# Editing an antibody against a Streptomyces PASTA domain

Target sequence: MAEVSPGVGKQVGTGDTVTLTLSKGPVMVEVPDVVGESVDEATRRLEAAGFEVEEDRGILGFFADEVKGQSVDGGDTAPKGSKITIEIG

Starting antibody Fv, heavy and light chains: VH: EVKLVESGGGLVQPGGSLRLACATSGFNFGLKEFSWVRQPPGKALEWLGFIRQKKQGETTEYSASVKGRFTISRDNSQSSLYLQMNTLRAEDSATYYCARVRVFYGDLFVYWGQGTLVTVSA VL: DIVMTQSPSSLAVSAGEKVTMNCKSSQSLFDSDKGKNALAWYQQKPGQSPKLLIYWASTRDSGVPDRFTGSGSGTDFALTISSVQAEDLAVYYCKQSLSGQTFGGGTKLEIK

Folding the sequences together gives this model.
């Protein structure tokens, strides 16, 4: 029954399989690839795509300005409005 | 669905060469880093090296055990990763895995292929 | 190079029991720049490829059951399974990522 998502203009299944509707599923958005970018540019791009950004500088990363990693890989999807952590170092 | 499939394993003589391939699908290959990891029969996993994504210059790093003998490369147009193995030795006999890497405080090997077996013997 | 030593090499328990397996590194895995221990745990079930369970010593990867708990810091780390289930039959590997990548020798968990 778990055929087609109703949100894409296709038919819907039975009521008990409408887990997508009650399970509405969040809007999934592609995460920008920000590794290697400055913190300001990475933040701007991630926020423009609809994500909340958390900086993690560790103990000694106070002066760093380069994104070394991100909690969701660039090109993957994550729920709109969700938090993406960028590793600065 | 993320998929990685290794191929090219087989029997090879000591001193020989073999090229493994890792065909991928279900994601944007050019935006991802990859690693090769091997596992001799009945033994532990051993990391071999990795290759960075396109915008990071596709640079490579290798473990000491294979540096100078193995070369990792990628073809972004074919969404494929390669391991060129030269000067093979009996101790290189193993199942070889490719893995997609999440770069987030070190390398996390999140998606793996099924492996391809390499046997080095006379 | 950083040497990773796992113990025990194997153990067998009944379903529902708590198990703890250990991983020791030859030098501290604490990355002072990041404030994280560069230690991950992987599960490899028979005939399957490894699967990431835990990273940063204690953070579960998405979809990993909460019966799996990683702990420790510096040079001494542990993986605890609070109530072992039949599907937990596997070899468990720790891996350091502070300098290159090094797997431990593995701990084989058998159920029964």
């Amino acid at each position: 029954m778990a055929e087609v998502s109703p949100g894409v203009g296709k038919q819907v299944g039975t009521g008990d399989t409408v887990t997508l509707t009650l399970s509405k599923g969040p809007v999934m958005v592609e995460v920008p690839d920000v590794v290697g970018e400055s913190v300001d540019e990475a933040t701007r791009r991630l926020e423009a795509a609809g994500f909340e950004v958390e900086e993690d500088r560790g103990i000694l990363g106070f002066f760093a300005d380069e994104v070394k990693g991100q909690s969701v890989d660039g090109g993957d999807t994550a729920p709109k409005g969700s938090k993406i952590t960028i590793e600065i170092g | 669905e993320v998929k990685l499939v290794e191929s090219g394993g087989g029997l090879v003589q000591p001193g020989g060469s073999l090229r493994l391939a890792c065909a991928t699908s279900g994601f944007n290959f050019g935006l991802k880093e990859f690693s090769w990891v091997r596992q001799p029969p009945g033994k532990a996993l051993e990391w071999l090296g990795f290759i960075r994504q396109k915008k990071q210059g596709e640079t490579t790093e290798y473990s000491a055990s294979v540096k100078g003998r193995f070369t990792i490369s990628r073809d972004n147009s074919q969404s494929s990763l390669y391991l060129q193995m030269n000067t093979l030795r009996a101790e290189d006999s193993a199942t070889y895995y490719c893995a997609r890497v999440r770069v987030f405080y070190g390398d996390l090997f999140v998606y793996w292929g099924q492996g391809t077996l390499v046997t080095v013997s006379a | 190079d950083i040497v990773m030593t796992q113990s025990p090499s194997s153990l067998a328990v009944s379903a529902g029991e708590k198990v703890t397996m250990n991983c020791k590194s030859s030098q501290s895995l604490f990355d002072s720049d990041k404030g994280k221990n560069a230690l991950a745990w992987y599960q490899q079930k028979p005939g399957q490829s490894p699967k990431l369970l835990i990273y940063w010593a204690s953070t579960r990867d998405s979809g990993v059951p909460d019966r799996f708990t990683g702990s420790g810091s510096g040079t001494d780390f542990a993986l605890t399974i609070s109530s072992v289930q039949a599907e937990d039959l596997a070899v468990y590997y720790c891996k350091q990522s502070l300098s290159g990548q090094t797997f431990g020798g593995g701990t084989k968990l058998e159920i029964k």

The target is a PASTA domain-containing protein from Streptomyces, possibly just one domain of it. Residues are numbered sequentially along each chain. Antibody residues are marked heavy or light, and all others are the target's.

The site spans strands and loops rich in acidic side chains. At the start, heavy Lys55 pairs with Asp33 and Glu37, heavy Arg100 with Asp73 and Asp76, and light Lys34 with Glu87. Heavy Phe104 rests on Gln70, Ser71 and Thr85.

All structures and outcomes here are in silico predictions from a model's scoring of the interface, not measurements. Each design is made from the best so far, the incumbent, and compared with it.

## Design 1

What happens when heavy Lys32, in CDR-H1, is edited to Ala?

Result: The score is essentially unchanged, and the starting design remains the incumbent. The lysine packs against Asp73, hydrogen-bonds to the Gly74 backbone and forms a salt bridge with Asp76. Alanine makes no lasting contact, and heavy Leu31 also leaves Gly74. The lysine's net contribution therefore seems small, perhaps because exposed charges pair with water almost as readily as with each other.

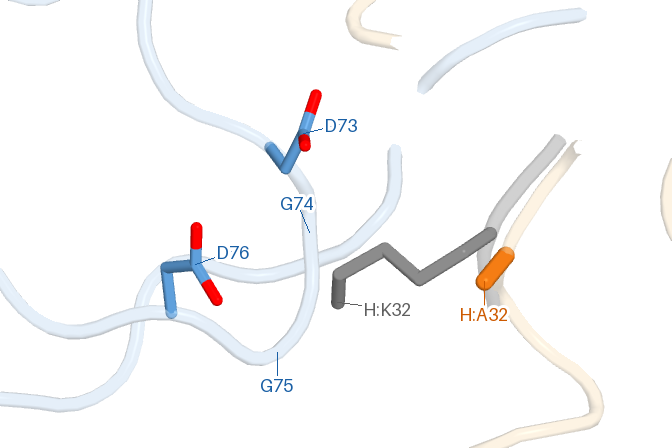
Heavy Lys32 to Ala beside Asp73, Gly74 and Asp76, with the old side chain gray, the new one orange and the target's residues blue. Throughout, dashed lines are the polar contacts of just the one model drawn; only those that persist from model to model count as bonds in the text.

## Design 2

How does heavy Arg102 to Met, in CDR-H3, compare?

Result: It ties with the incumbent in silico and is not kept. Methionine lies against Asp73 as arginine does, suggesting that this contact needs no charge. The antibody shifts on the target: heavy Tyr105 gains packing and a hydrogen bond at Ser71, while hydrogen bonds from heavy Gln53 to Asp33 and heavy Val103 to Gln70 disappear. These changes may offset one another.

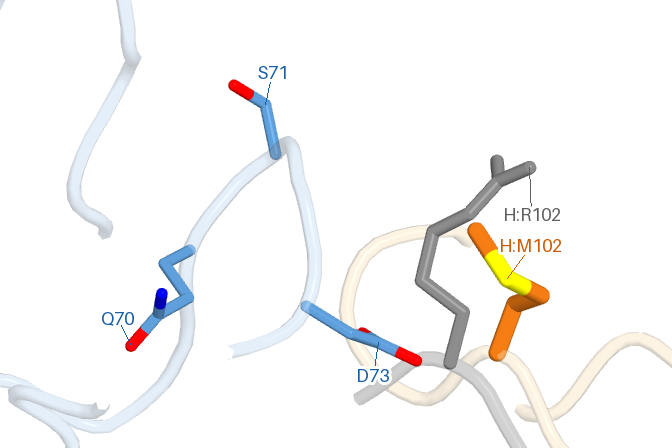
Heavy Arg102 to Met, shown with Gln70, Ser71 and Asp73.

## Design 3

What does heavy Arg102 to Gly do?

Result: The design underperforms in silico and is dropped. Arginine rests on Asp73, but with glycine the model cannot place the antibody reliably, so no new contacts can be read. Glycine removes the side chain and frees the backbone, which may leave CDR-H3 too flexible.

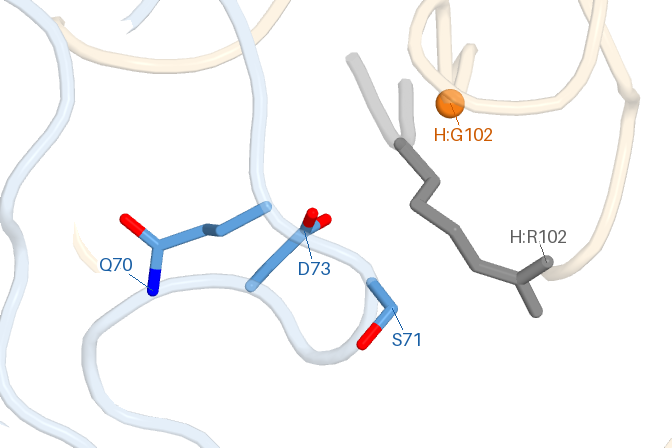
Heavy Arg102 to Gly, shown with Gln70, Ser71 and Asp73.

## Design 4

How does heavy Arg102 to Lys fare?

Result: It is superior by the score and becomes the incumbent. Lysine only grazes Asp73, where arginine packs against it. Heavy Gln56 settles onto Val35, and heavy Tyr105 trades its hydrogen bond to Asp56 for one to the Ser71 backbone. Methionine also brings Tyr105 to Ser71 without a gain, so the contacts do not fully explain this outcome. A slimmer side chain that keeps the positive charge may suit the acidic surroundings.

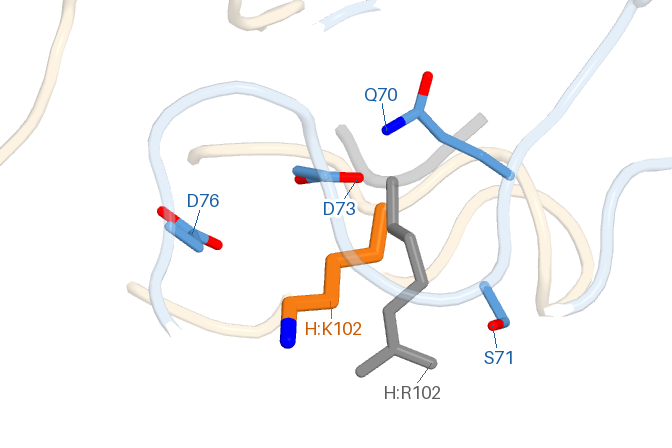
Heavy Arg102 to Lys, shown with Gln70, Ser71, Asp73 and Asp76.

## Design 5

What follows from light Leu98 to Phe, in CDR-L3?

Result: The prediction is level with the incumbent, which stays. Neither side chain holds a contact with the target, so the ring probably has nothing to engage. Light Asp33 gains packing on Gly58 and a hydrogen bond to the Ile59 backbone, to no evident benefit.

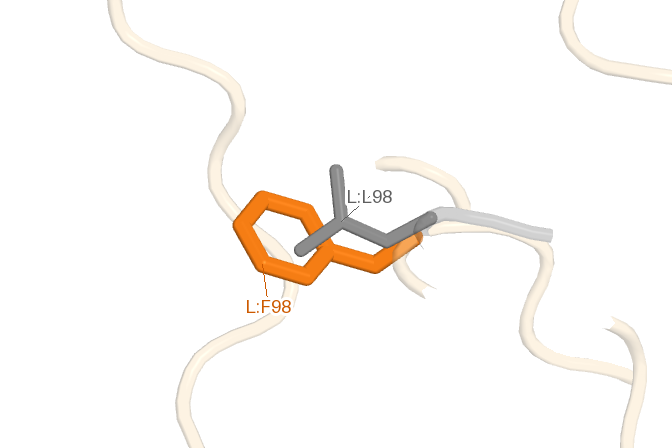
Light Leu98 to Phe, with no target residue close enough to draw.

## Design 6

What is the effect of heavy Lys32 to Tyr?

Result: The edit is predicted to destabilize the complex and is discarded. Tyrosine preserves the packing on Asp73 and the hydrogen bond to Gly74, and replaces the Asp76 salt bridge with a hydrogen bond. Lost charge is an unlikely sole cause, since alanine is tolerated in Design 1. The rigid ring may sit awkwardly against this loop, though the contacts show no clear fault.

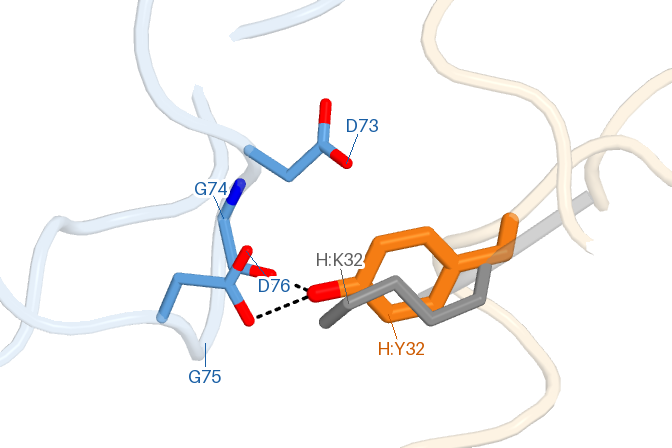
Heavy Lys32 to Tyr, shown with Asp73, Gly74, Gly75 and Asp76.

## Design 7

What comes of heavy Lys55 to Thr, in CDR-H2?

Result: This is a large predicted loss, and the incumbent stands. The lysine hydrogen-bonds to the backbones of Asp33 and Val35 and forms salt bridges with Asp33 and Glu37, despite the like charge of nearby Arg45. With threonine, no dependable binding arrangement emerges. A short, neutral side chain presumably cannot reach or satisfy this cluster of oxygens.

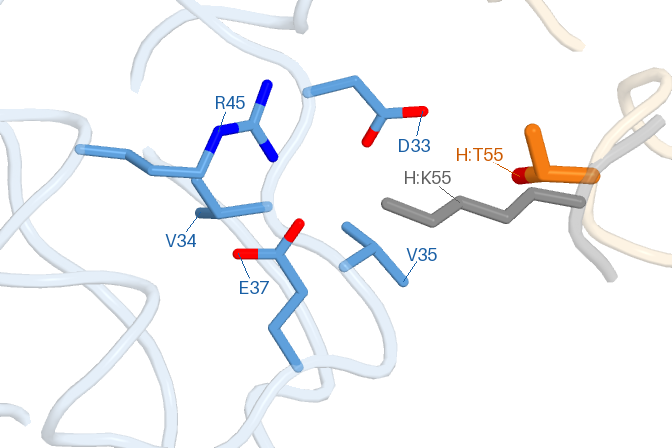
Heavy Lys55 to Thr, shown with Asp33, Val35, Glu37 and Arg45.

## Design 8

How does heavy Asn28 to Lys, in CDR-H1, change the prediction?

Result: The design outperforms the incumbent in silico and replaces it. Asparagine has no stable partner on the target, whereas lysine reaches Glu30 and forms a salt bridge. The likely benefit is a new charge pair at the edge of the site, added without giving up an existing contact.

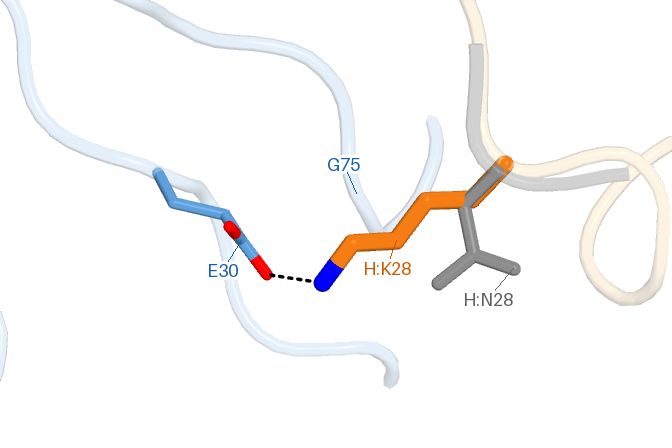
Heavy Asn28 to Lys, shown with Glu30 and Gly75.

## Design 9

Where does heavy Phe104 to Leu, in CDR-H3, leave the design?

Result: It is far inferior by the score and is not retained. In the incumbent, the ring spreads over Gly69, Gln70, Ser71, Thr85 and Glu87. Leucine keeps the Gly69 to Ser71 stretch but misses Thr85 and Glu87. Heavy Lys55 also loses its salt bridge to Glu37, and heavy Tyr105 its hydrogen bond to Ser71. A broad, flat ring appears to span these strands and seat the neighboring loops in a way that branched leucine cannot.

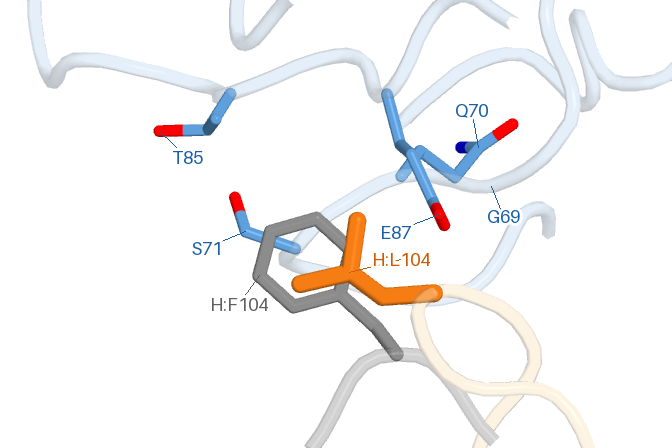
Heavy Phe104 to Leu, shown with Gly69, Gln70, Ser71, Thr85 and Glu87.

## Design 10

What about heavy Phe104 to Asn?

Result: The design underperforms by a wide margin in silico and is set aside. The model finds no convincing placement for the antibody. Asparagine is small and polar, and probably cannot cover the surface from Gly69 to Glu87 on which the ring lies. Together with leucine, it suggests that both size and aromatic shape matter here.

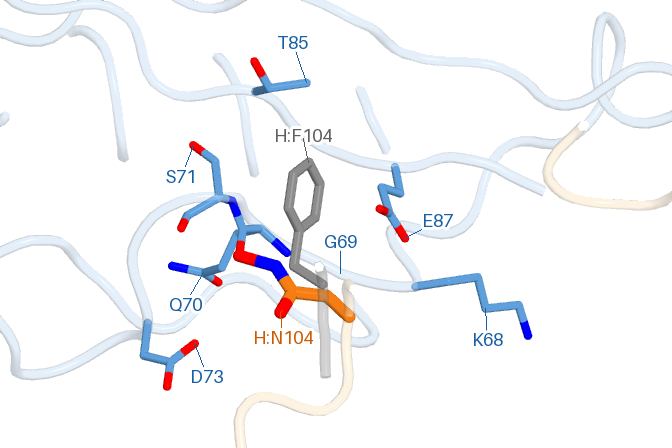
Heavy Phe104 to Asn, shown with target residues including Gln70, Ser71, Thr85 and Glu87.

## Design 11

What does the model make of heavy Lys32 to Met?

Result: The edit is predicted to stabilize the complex and is carried forward. Methionine keeps the packing on Asp73 but gives up the Gly74 hydrogen bond and the Asp76 salt bridge, and heavy Phe104 loses touch with Glu87. No new contact explains the gain. One reading is that methionine supplies packing that alanine lacks, bends where tyrosine cannot, and sheds water more cheaply than lysine.

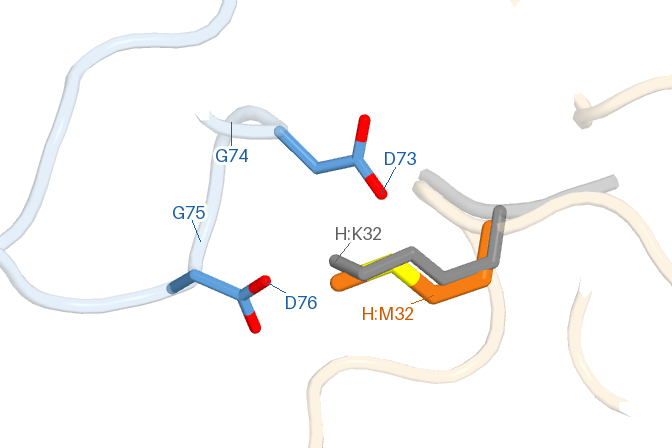
Heavy Lys32 to Met, shown with Asp73, Gly74, Gly75 and Asp76.

## Design 12

How does heavy Leu31 to Phe, in CDR-H1, compare?

Result: There is no appreciable predicted change, so leucine stays. Both residues lie against Asp33 and Gly74, and the ring extends to Gly75. Heavy Gln53 and heavy Gln56 gain contacts around Asp33 and Val35, but heavy Lys55 loses its hydrogen bond to the Val35 backbone. The extra bulk seems to redistribute contacts without improving the fit.

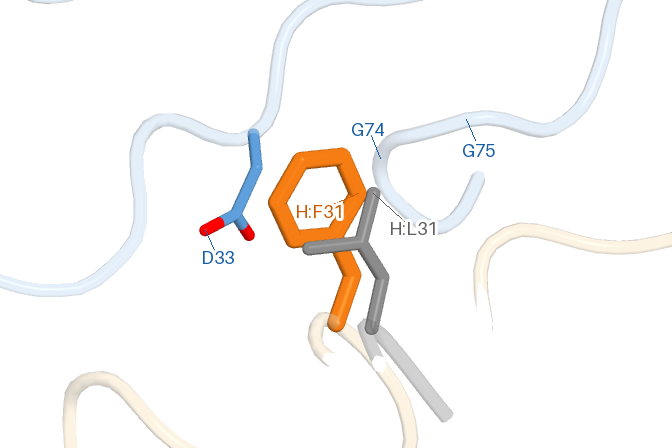
Heavy Leu31 to Phe, shown with Asp33, Gly74 and Gly75.

## Design 13

What happens when heavy Gln53 to Lys, in CDR-H2, is combined with light Ser32 to Ile, in CDR-L1?

Result: The pair gives a predicted gain, and both edits enter the incumbent. Heavy Gln53 by now only brushes Asp33, while lysine forms a salt bridge with it. Light Ser32 has no consistent contact, while isoleucine packs against Ile59. Light Asp33 also pairs with Lys68, and heavy Phe104 regains Glu87. Opposite charges and matched hydrophobic surfaces are both plausible benefits, but neither edit is tested alone, so the credit cannot be divided.

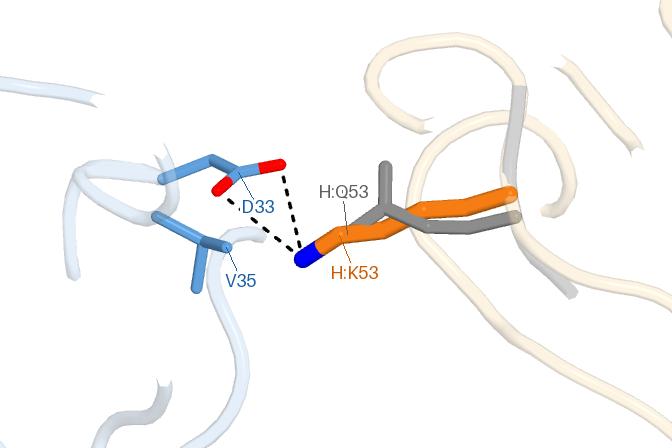
Heavy Gln53 to Lys, shown with Asp33 and Val35.

## Design 14

What is the outcome of heavy Gln56 to His, in CDR-H2?

Result: The design is inferior by the score, and glutamine is retained. Glutamine skims Val35, whereas histidine packs against it, and heavy Lys55 adds packing on Asp33 and Val35. However, heavy Met32 leaves Gly75, and the salt bridge between light Asp33 and Lys68 breaks. A closer fit at this loop may come at the expense of the rest of the interface.

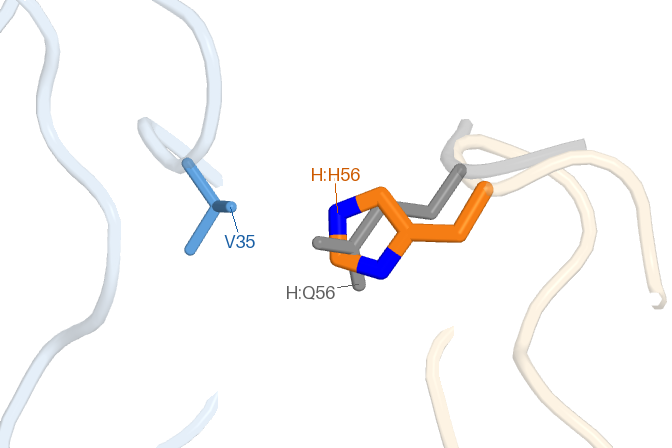
Heavy Gln56 to His, shown with Val35.

## Design 15

What does light Ala38 to Leu, in CDR-L1, do?

Result: It scores about the same in silico, and the incumbent is unchanged. Neither alanine nor leucine keeps contact with the target, so the added hydrophobic bulk apparently goes unused.

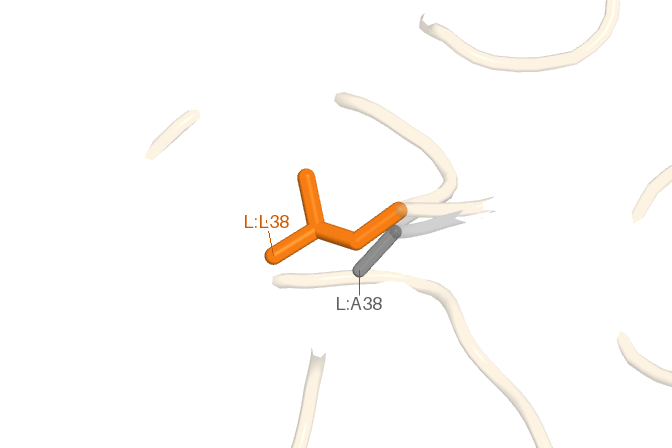
Light Ala38 to Leu, with no target residue near enough to show.

## The overall best

Design 13 is the best of the run and far outperforms the start in silico, with a confidently modelled interface. It carries heavy Asn28 to Lys, Lys32 to Met, Gln53 to Lys and Arg102 to Lys, plus light Ser32 to Ile.

Final sequences: VH: EVKLVESGGGLVQPGGSLRLACATSGFKFGLMEFSWVRQPPGKALEWLGFIRKKKQGETTEYSASVKGRFTISRDNSQSSLYLQMNTLRAEDSATYYCARVKVFYGDLFVYWGQGTLVTVSA VL: DIVMTQSPSSLAVSAGEKVTMNCKSSQSLFDIDKGKNALAWYQQKPGQSPKLLIYWASTRDSGVPDRFTGSGSGTDFALTISSVQAEDLAVYYCKQSLSGQTFGGGTKLEIK

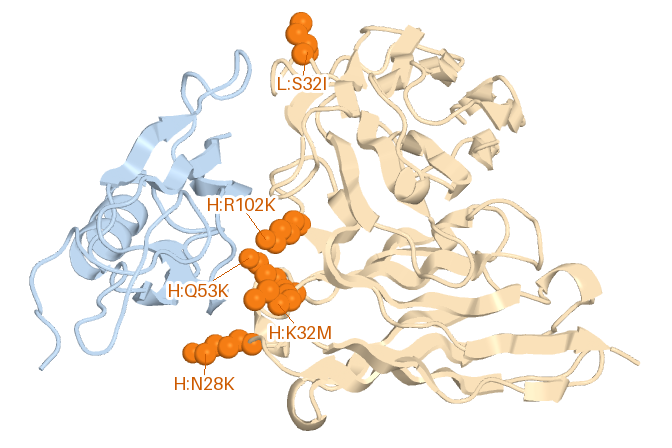
The whole final complex, with the target pale blue, the antibody pale orange and the side chains that differ from the start as orange spheres.

## What this target wants from a binder

The predictions favor an aromatic ring at heavy 104, spanning the strands around Gln70 and Thr85, and a long, positive side chain at heavy 55, reaching Asp33 and Glu37. The replacements tried at these positions give the largest predicted losses.

Around them, the model favors lysine at heavy 28, facing Glu30, and at heavy 102, near Asp73. Lysine at heavy 53 against Asp33 and isoleucine at light 32 against Ile59 are supported only as a pair. The salt bridges of heavy Arg100 and light Lys34 persist, though neither is tested by an edit. An acidic neighbor does not always call for a charge: at heavy 32, flexible, neutral methionine is preferred.

The predictions argue against shrinking heavy 55 or 104, and against glycine at heavy 102, tyrosine at heavy 32 and histidine at heavy 56. Added bulk at heavy 31, light 38 or light 98 brings no predicted benefit.